# Design review: a nanobody against exodeoxyribonuclease 7 small subunit

The target is the exodeoxyribonuclease 7 small subunit from Micrococcales.

Target sequence: MASTDHPAAPDLSDIPGLGYEQAREELVQVVSRLETGGTSLEESLALWERGEALATRCEQWLDGARERLDAARARRADTDGDGEEEGAGRG

Starting nanobody, numbered sequentially along the chain: QVQLVESGGGLVQAGGSLRLSCAASGFAFSNYSMAWFRRAPGKEREFVAAIGSVAGLTFYTDSVKGRFTISRDHAKNTVSLQMNSLRPEDTAVYYCAARGRPPDSPYVSIYWGQGTRVTVSA

Folding the sequences together gives this model.
């Protein structure tokens, strides 16, 4: 019933400035650290929070690219934006 | 008001299976990532598994990989933890956690359920 206050919030202000590859690389490191274990509860929560923010950042990049490609296809015969698999981060 | 209610805990013999469920209410469930943590007697809560809000990515602590599966059901606003091949070391109180941004807040918050007890007998 009663919800607990959030733990100390990590600083996530750098994440909106990350490019896709930077965010993905850090996401891999954060996930690896969390899955290995041996971190305190506070560190585990910080890793989880940062990992989710990085994953969201990666998803935003992929969704933006997909939307631009879909818009280009809707204009008909625009093949220039179609060099790679669309939605790769969404399976 | 955010509420997380765990269920499905109980006593089970080693090698057995158990399915935990967490019913979520009071928030837009699809915008939240969900996790399970557990606290064994005399220990601090430790990470068990998480599932992402949008991408659906799953993460598991190494000691449970291959045995536990986290899943979510957006229609029912639930997250589940299927626990197979249970061991006595899995004995703990299991807590559901949600991470997301409440509609009236600029900040991301983490919310906790009350926990459900899992006891694995030898």
């Amino acid at each position: 019933m009663a919800s607990t206050d959030h733990p100390a919030a990590p600083d996530l202000s750098d994440i909106p400035g990350l490019g896709y590859e930077q965010a993905r690389e850090e996401l891999v490191q954060v996930v690896s650290r969390l899955e290995t274990g041996g971190t305190s509860l506070e560190e585990s929560l910080a890793l989880w929070e940062r990992g989710e923010a990085l994953a969201t950042r990666c998803e935003q990049w992929l969704d933006g690219a997909r939307e631009r490609l879909d818009a280009a296809r809707a204009r008909r015969a625009d093949t220039d934006g179609d060099g790679e698999e669309e939605g790769a981060g969404r399976g | 008001q955010v509420q997380l209610v765990e269920s499905g805990g109980g006593l089970v013999q080693a090698g057995g299976s158990l399915r935990l469920s967490c019913a979520a209410s009071g928030f837009a469930f699809s915008n939240y990532s969900m996790a399970w943590f557990r606290r064994a007697p005399g220990k601090e809560r430790e990470f068990v598994a998480a599932i992402g809000s949008v991408a659906g990515l799953t993460f598991y602590t190494d000691s449970v990989k291959g045995r536990f599966t986290i899943s979510r059901d957006h229609a029912k606003n639930t997250v589940s933890l299927q626990m197979n091949s249970l061991r006595p070391e899995d004995t703990a109180v299991y807590y559901c956690a949600a991470r997301g941004r409440p509609p009236d807040s600029p900040y991301v918050s983490i919310y906790w359920g009350q926990g459900t007890r899992v006891t694995v007998s030898a």

All structures and changes in binding described here are predictions, not measurements.

## 1. Val108Pro

The starting nanobody is the first template, the best design so far against which a candidate is judged. Its CDR3 residue Val108 rests against target Glu49. With Val108Pro in place, predicted binding is about the same as for the template. Proline only grazes Glu49, suggesting that this contact contributes little. Valine stays.

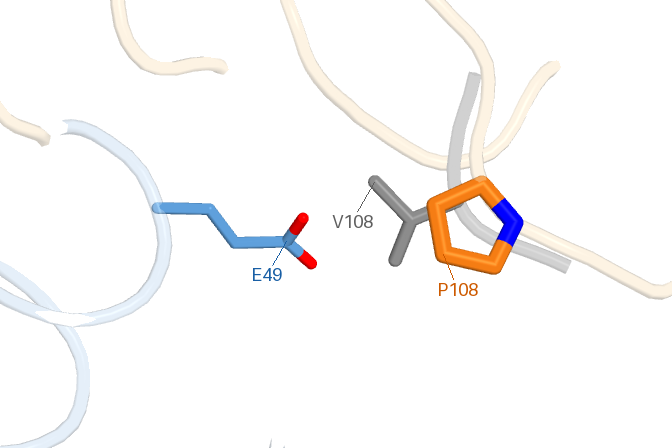
Val108Pro beside target Glu49, with the old binder overlaid on the new pose, the old side chain gray, the new one orange and target residues blue. Here and below, any dashes link polar atoms that lie close in one sampled model; the text goes by what most predictions agree on, which may be fewer bonds.

## 2. Ala35Val and Leu57Arg

Ala35 in CDR1 lies against target Trp48, while Leu57 in CDR2 just brushes target Leu27. The doubly changed form is predicted to perform worse than the template and is dropped. No reliable pose emerges. Crowding at Trp48 is plausible, but this candidate cannot separate the two changes.

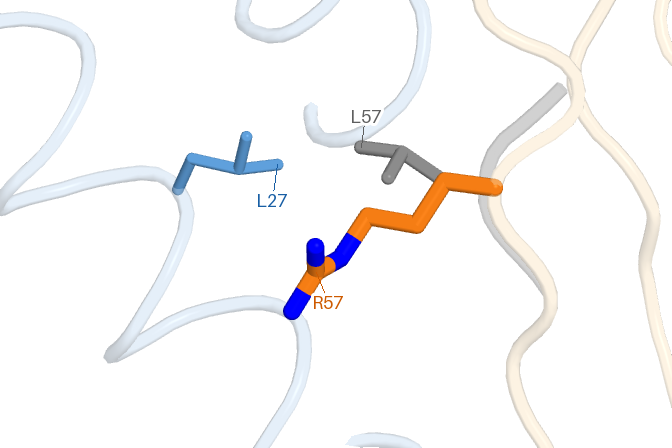
Leu57Arg near target Leu27, with the variant overlaid on the template's pose.

## 3. Ile110Phe

Ile110 in CDR3 contacts target Pro7 and Leu45. With Ile110Phe, the modelled association seems to hold. Phenylalanine keeps both contacts, reaches target Trp48 and forms a backbone hydrogen bond with target Asp5. Elsewhere, binder Gln114 meets target Met1, but binder Ser53 loses its backbone hydrogen bond to target Glu52. Gains and losses may cancel, and the template stands.

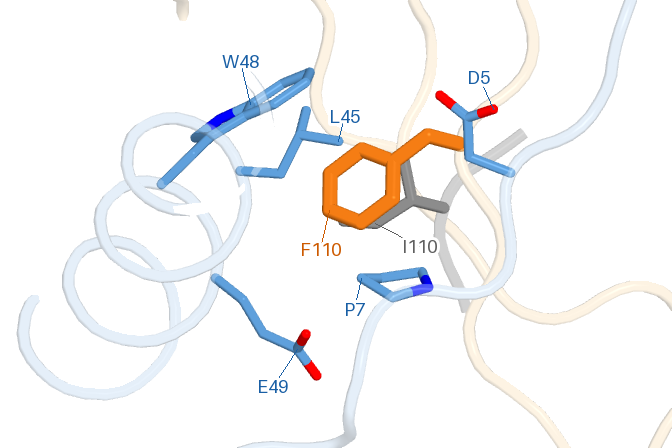
Ile110Phe with target Asp5, Pro7, Leu45 and Trp48.

## 4. Ala35Met and Gly52Asn

Both changes enlarge small binder residues: Ala35, against target Trp48, and Gly52 in CDR2, at the edge of target Glu52. The predicted binding outlook is likely negative, and neither is kept. The complex cannot be placed with confidence. Methionine may be too long for the space beside Trp48, though asparagine could also be responsible.

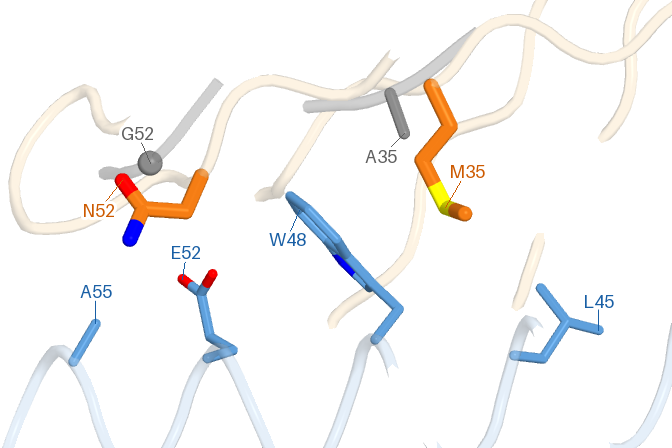
Ala35Met and Gly52Asn with target Leu45, Trp48, Glu52 and Ala55.

## 5. Ala35Val

This candidate changes only Ala35, whose methyl group meets target Trp48. Modelling Ala35Val suggests poorer binding, so alanine stays. There is no dependable pose to inspect, but valine is enough to cause a loss without Leu57Arg. Its branched side chain probably takes room that the tryptophan ring needs.

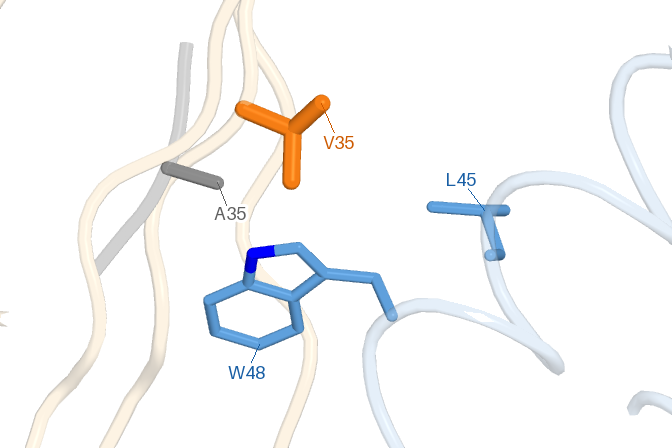
Ala35Val beside target Leu45 and Trp48.

## 6. Thr58His

Thr58 in CDR2 has no steady contact with the target. With Thr58His in place, predicted binding is stronger, and this candidate becomes the template.

Histidine makes no lasting contact either. Elsewhere, binder Ser33 gains a hydrogen bond to target Trp48, and binder Glu44 and Phe59 settle against target Ser40 and Leu34, respectively. Binder Ala50 leaves Trp48, and binder Tyr60 loses its backbone hydrogen bond to target Glu35. The benefit may be indirect, through a shift in how the nanobody sits.

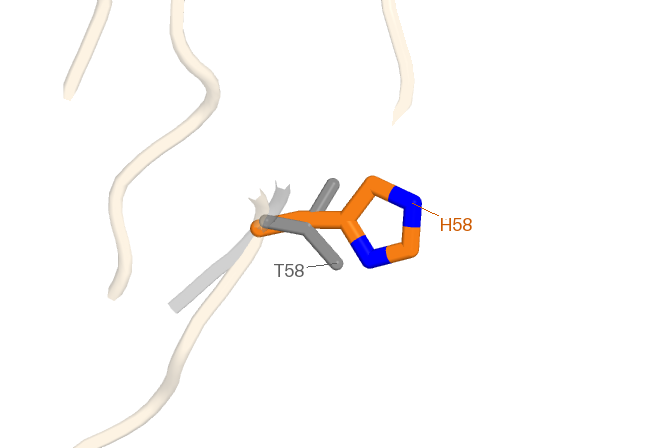
Thr58His, with no target residue close enough to draw.

## 7. Ser33Arg

Ser33 in CDR1 hydrogen-bonds to target Trp48 and lies against both it and target Glu52. The Ser33Arg form is predicted to perform worse than the template and is set aside. Arginine touches both residues and forms a salt bridge with Glu52, but the bond to Trp48 disappears. A small, snug hydroxyl side chain apparently matters more here than complementary charge.

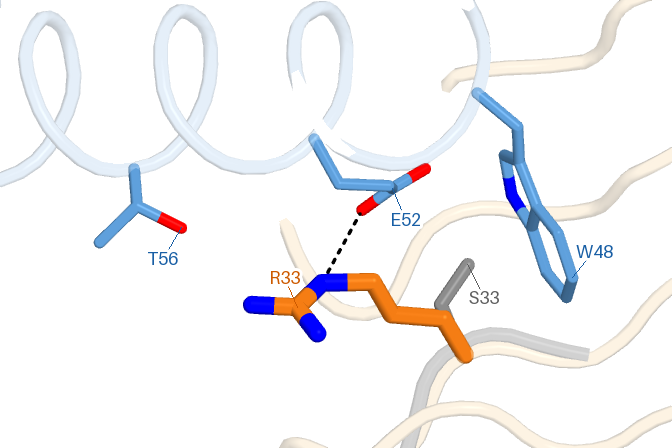
Ser33Arg with target Trp48, Glu52 and Thr56.

## 8. Ala55Arg and Arg99Leu

Ala55 in CDR2 skims target Glu59. Arg99 in CDR3 lies along target Trp48 and Glu49, forming a salt bridge with the latter. With Ala55Arg and Arg99Leu, the modelled association seems to improve, and both enter the template.

Leu99 gives up the salt bridge and nestles against target Trp48, Glu49 and Glu52, while Arg55 finds no steady partner. Leucine plausibly suits the ring and the carbon stems of the glutamates, but neither change is tested alone, so the credit stays with the pair.

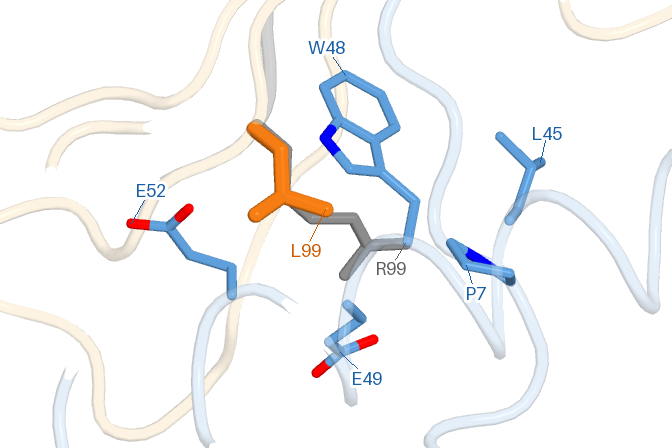
Arg99Leu with target Leu45, Trp48, Glu49 and Glu52.

## 9. Leu99Asp

Binder Leu99 spans target Trp48, Glu49 and Glu52. For Leu99Asp, the computed binding outlook is likely negative, and leucine stays. Aspartate still touches Trp48 but brings a negative charge close to Glu49. Repulsion and reduced packing probably outweigh the gains elsewhere, which include a salt bridge from binder Arg101 to target Glu49.

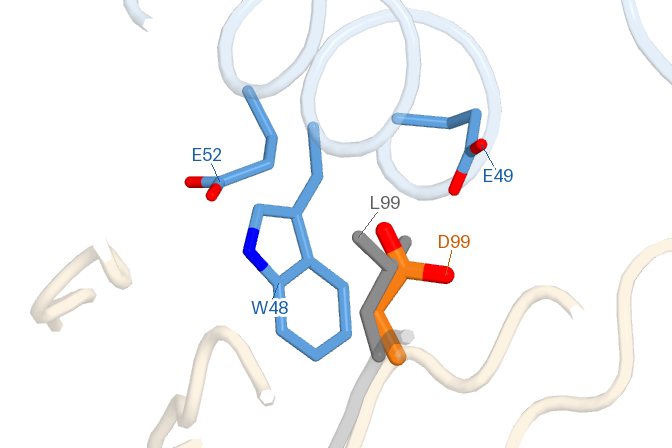
Leu99Asp among target Trp48, Glu49 and Glu52.

## 10. His58Thr and Ile110Phe

Binder His58, which has no steady target contact, reverts to threonine. Binder Ile110 now touches target Pro7 and Leu45 and shares a backbone hydrogen bond with target Asp5. Modelling the two changes suggests poorer binding, and neither is adopted.

Phe110 contacts target Leu45 and Trp48 but loses Asp5 and Pro7. Thr58 remains without a partner, and binder Leu99 parts from target Glu52. The reversion is the likelier cause, given the earlier benefit of histidine.

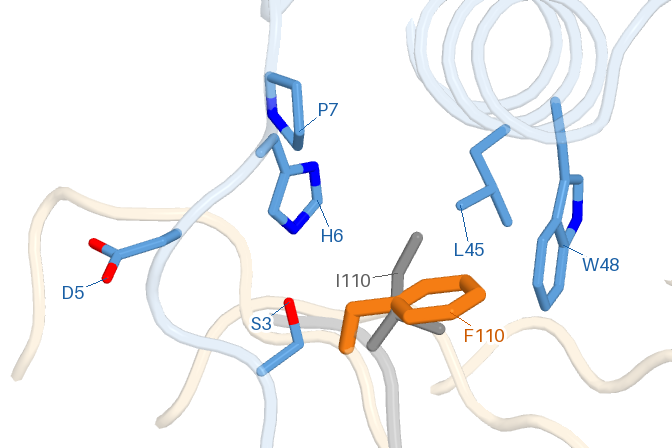
Ile110Phe with target Asp5, His6, Pro7, Leu45 and Trp48.

## 11. Ile110Phe

Here His58 stays and the binder changes only at Ile110, the partner of target Asp5, Pro7 and Leu45. With Ile110Phe in place, predicted binding is about the same as for the template, which is retained. Phenylalanine again trades Asp5 and Pro7 for target Trp48, apparently an even exchange. This points to His58Thr as the source of the previous loss.

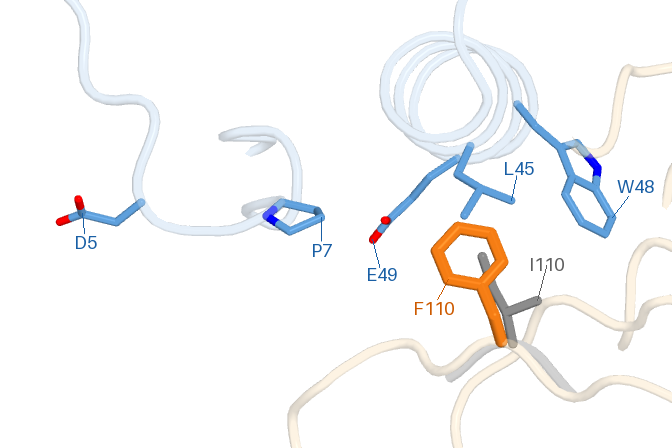
Ile110Phe near target Asp5, Pro7, Leu45 and Trp48.

## 12. Gly52Ile

Binder Gly52 makes only glancing contact with target Glu52. The Gly52Ile form is predicted to perform on a par with the template. Isoleucine fits against target Glu52 and Ala55, and binder Arg55 reaches target Glu59. However, binder Ser53 switches a hydrogen bond from Glu52 to Glu59, and binder Val54 loses its packing. CDR2 seems to absorb the bulk by redistributing contacts, and glycine stays.

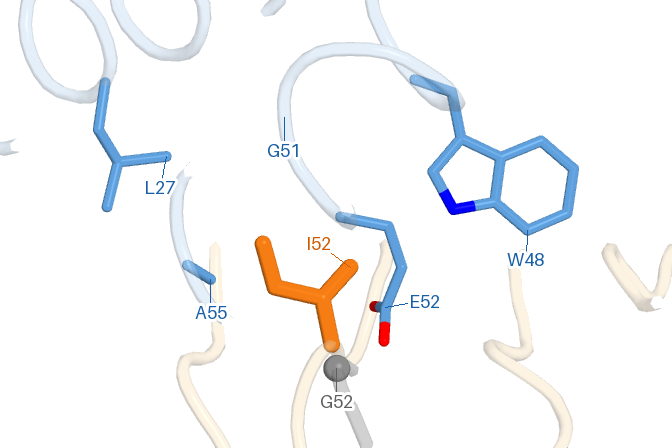
Gly52Ile with target Trp48, Gly51, Glu52 and Ala55.

## 13. Ser53Ala and Leu99Tyr

Ser53 in CDR2 hydrogen-bonds to target Glu52 through both backbone and side chain, and binder Leu99 covers target Trp48, Glu49 and Glu52. With Ser53Ala and Leu99Tyr, the modelled association seems to deteriorate sharply, and both are discarded.

Alanine loses both hydrogen bonds, while tyrosine keeps leucine's partners. The missing bonds, the larger ring or both could account for the drop.

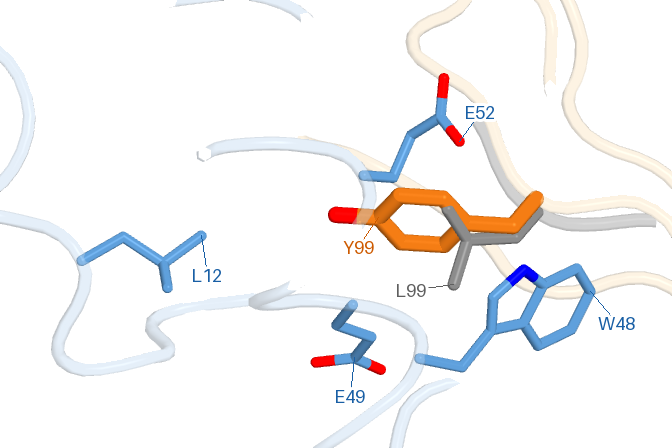
Leu99Tyr with target Leu12, Trp48, Glu49 and Glu52.

## 14. Leu99His

Binder Leu99, seated on target Trp48, Glu49 and Glu52, is the only residue changed. Modelling Leu99His suggests much poorer binding, so leucine remains. Histidine keeps Trp48 and Glu49 but loses Glu52, which hardly explains so large an effect. A flat, polar ring may fit this surface less well than an aliphatic side chain.

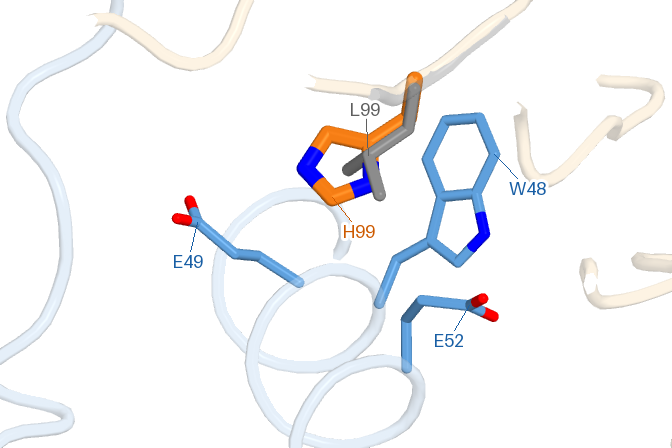
Leu99His among target Trp48, Glu49 and Glu52.

## 15. Phe59Tyr and Ala97Met

Phe59 in CDR2 covers target Val31, Leu34 and Glu35, and Ala97 in CDR3 abuts target Trp48. The predicted binding outlook for the pair is strongly negative, and the template stands.

Tyrosine keeps only Val31 and adds a hydrogen bond to target Glu52. Methionine touches target Leu45 and Trp48, while that tryptophan loses its hydrogen bond with binder Ser33 and its contact with binder Phe37. Methionine may unseat Trp48, although tyrosine's lost packing could matter too.

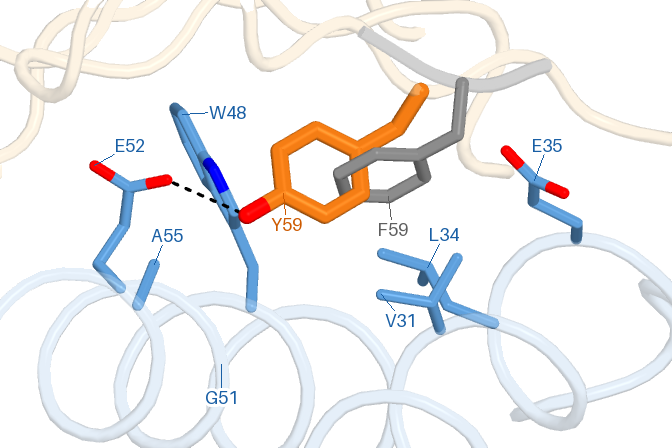
Phe59Tyr with target Val31, Leu34, Glu35 and Glu52.

## 16. Phe59His and Ile110Lys

Binder Phe59 rests on target Val31, Leu34 and Glu35, and binder Ile110 meets target Asp5, Pro7 and Leu45. With Phe59His and Ile110Lys in place, predicted binding is far weaker than for the template, and neither is kept. No trustworthy pose is available. Adding polarity at two largely hydrophobic contacts is a plausible cause, with each change's share unknown.

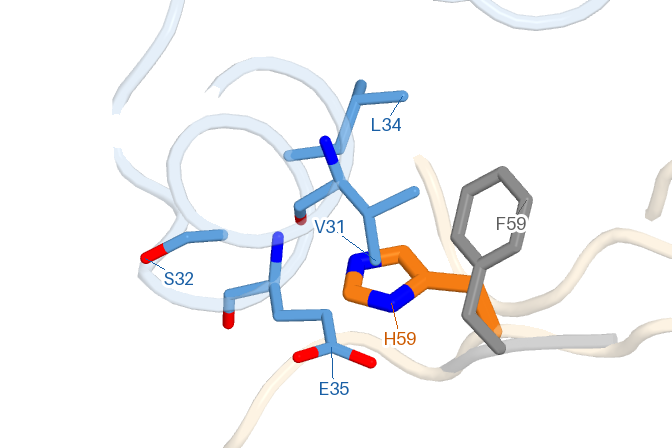
Phe59His overlaid on the template's pose, near target Val31, Ser32, Leu34 and Glu35.

## 17. Phe59Ile and Tyr111Trp

Binder Phe59 contacts target Val31, Leu34 and Glu35, while Tyr111 in CDR3 leans on target Thr4. The changed form is predicted to perform on a par with the template and is not carried forward. Isoleucine retains Val31 and Leu34, and tryptophan only skims target Ala2 and Ser3. Binder position 59 may need hydrophobicity more than an aromatic ring.

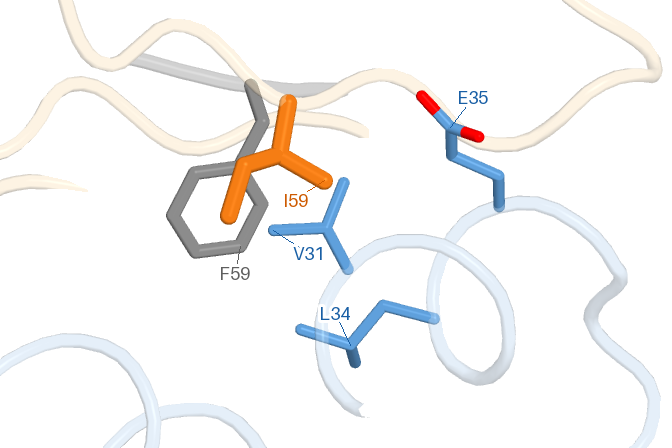
Phe59Ile with target Val31, Leu34 and Glu35.

## 18. Val108Ala

Binder Val108 still rests against target Glu49. With Val108Ala, the modelled association seems to hold, leaving the template unchanged. Alanine scarcely reaches Glu49. As with proline, loosening this contact appears to cost little.

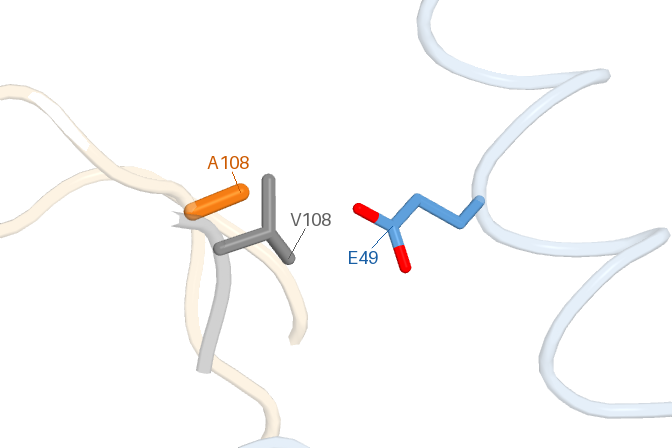
Val108Ala beside target Glu49.

## 19. Ser33Tyr

Binder Ser33 touches target Trp48 and Glu52 and hydrogen-bonds to the tryptophan. For Ser33Tyr, the computed binding outlook is strongly negative, and serine stays. No pose is reliable enough to assign contacts. Together with the arginine result, this suggests that the site suits large side chains poorly.

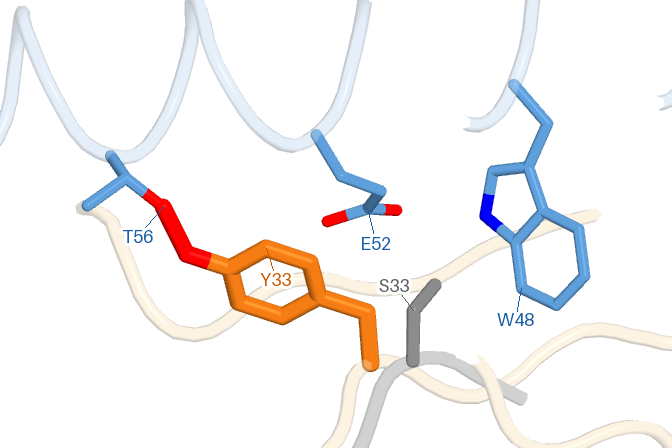
Ser33Tyr with target Trp48, Glu52 and Thr56.

## The resulting design and what the predictions favor

The best design is candidate 8, carrying Ala55Arg, Thr58His and Arg99Leu. It is predicted to bind far better than the starting nanobody, with moderate confidence in the modelled interface.

Final sequence: QVQLVESGGGLVQAGGSLRLSCAASGFAFSNYSMAWFRRAPGKEREFVAAIGSVRGLHFYTDSVKGRFTISRDHAKNTVSLQMNSLRPEDTAVYYCAALGRPPDSPYVSIYWGQGTRVTVSA

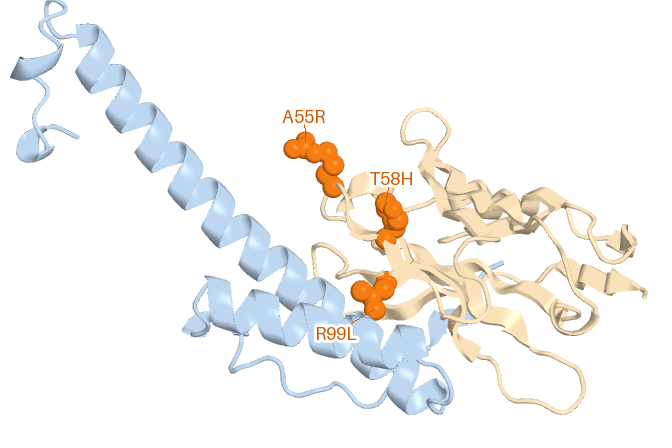
The whole final complex, with the target pale blue, the binder pale orange and the side chains changed from the start as orange spheres.

The predictions favor a close fit around Trp48 on the target's helical surface, supplied by binder Ser33, Ala35, Phe37, Ala97 and Leu99. Positions 33 and 35 do best small, as may 97. At 99 they favor leucine over aspartate or histidine.

Around this center, binder Phe37, Arg45 and Trp112 cover the target's Leu41 and Leu45 patch, and binder Phe47 and Phe59 cover its Val31 and Leu34 patch. Hydrophobic side chains, either isoleucine or phenylalanine, appear to suit binder positions 59 and 110. Polar contacts join binder Ser53 to target Glu52, and binder Thr61, Asp62 and Lys65 to target Glu35. Binder His58 is favored despite lacking a steady contact, while position 108 tolerates proline or alanine.

The predictions argue against bulk at binder positions 33 and 35, negative charge at 99 and, on the evidence of paired changes only, removing the Ser53 hydroxyl or making 59 and 110 polar. Although this target is acidic, they favor preserving the fit around its Trp48 over adding salt bridges.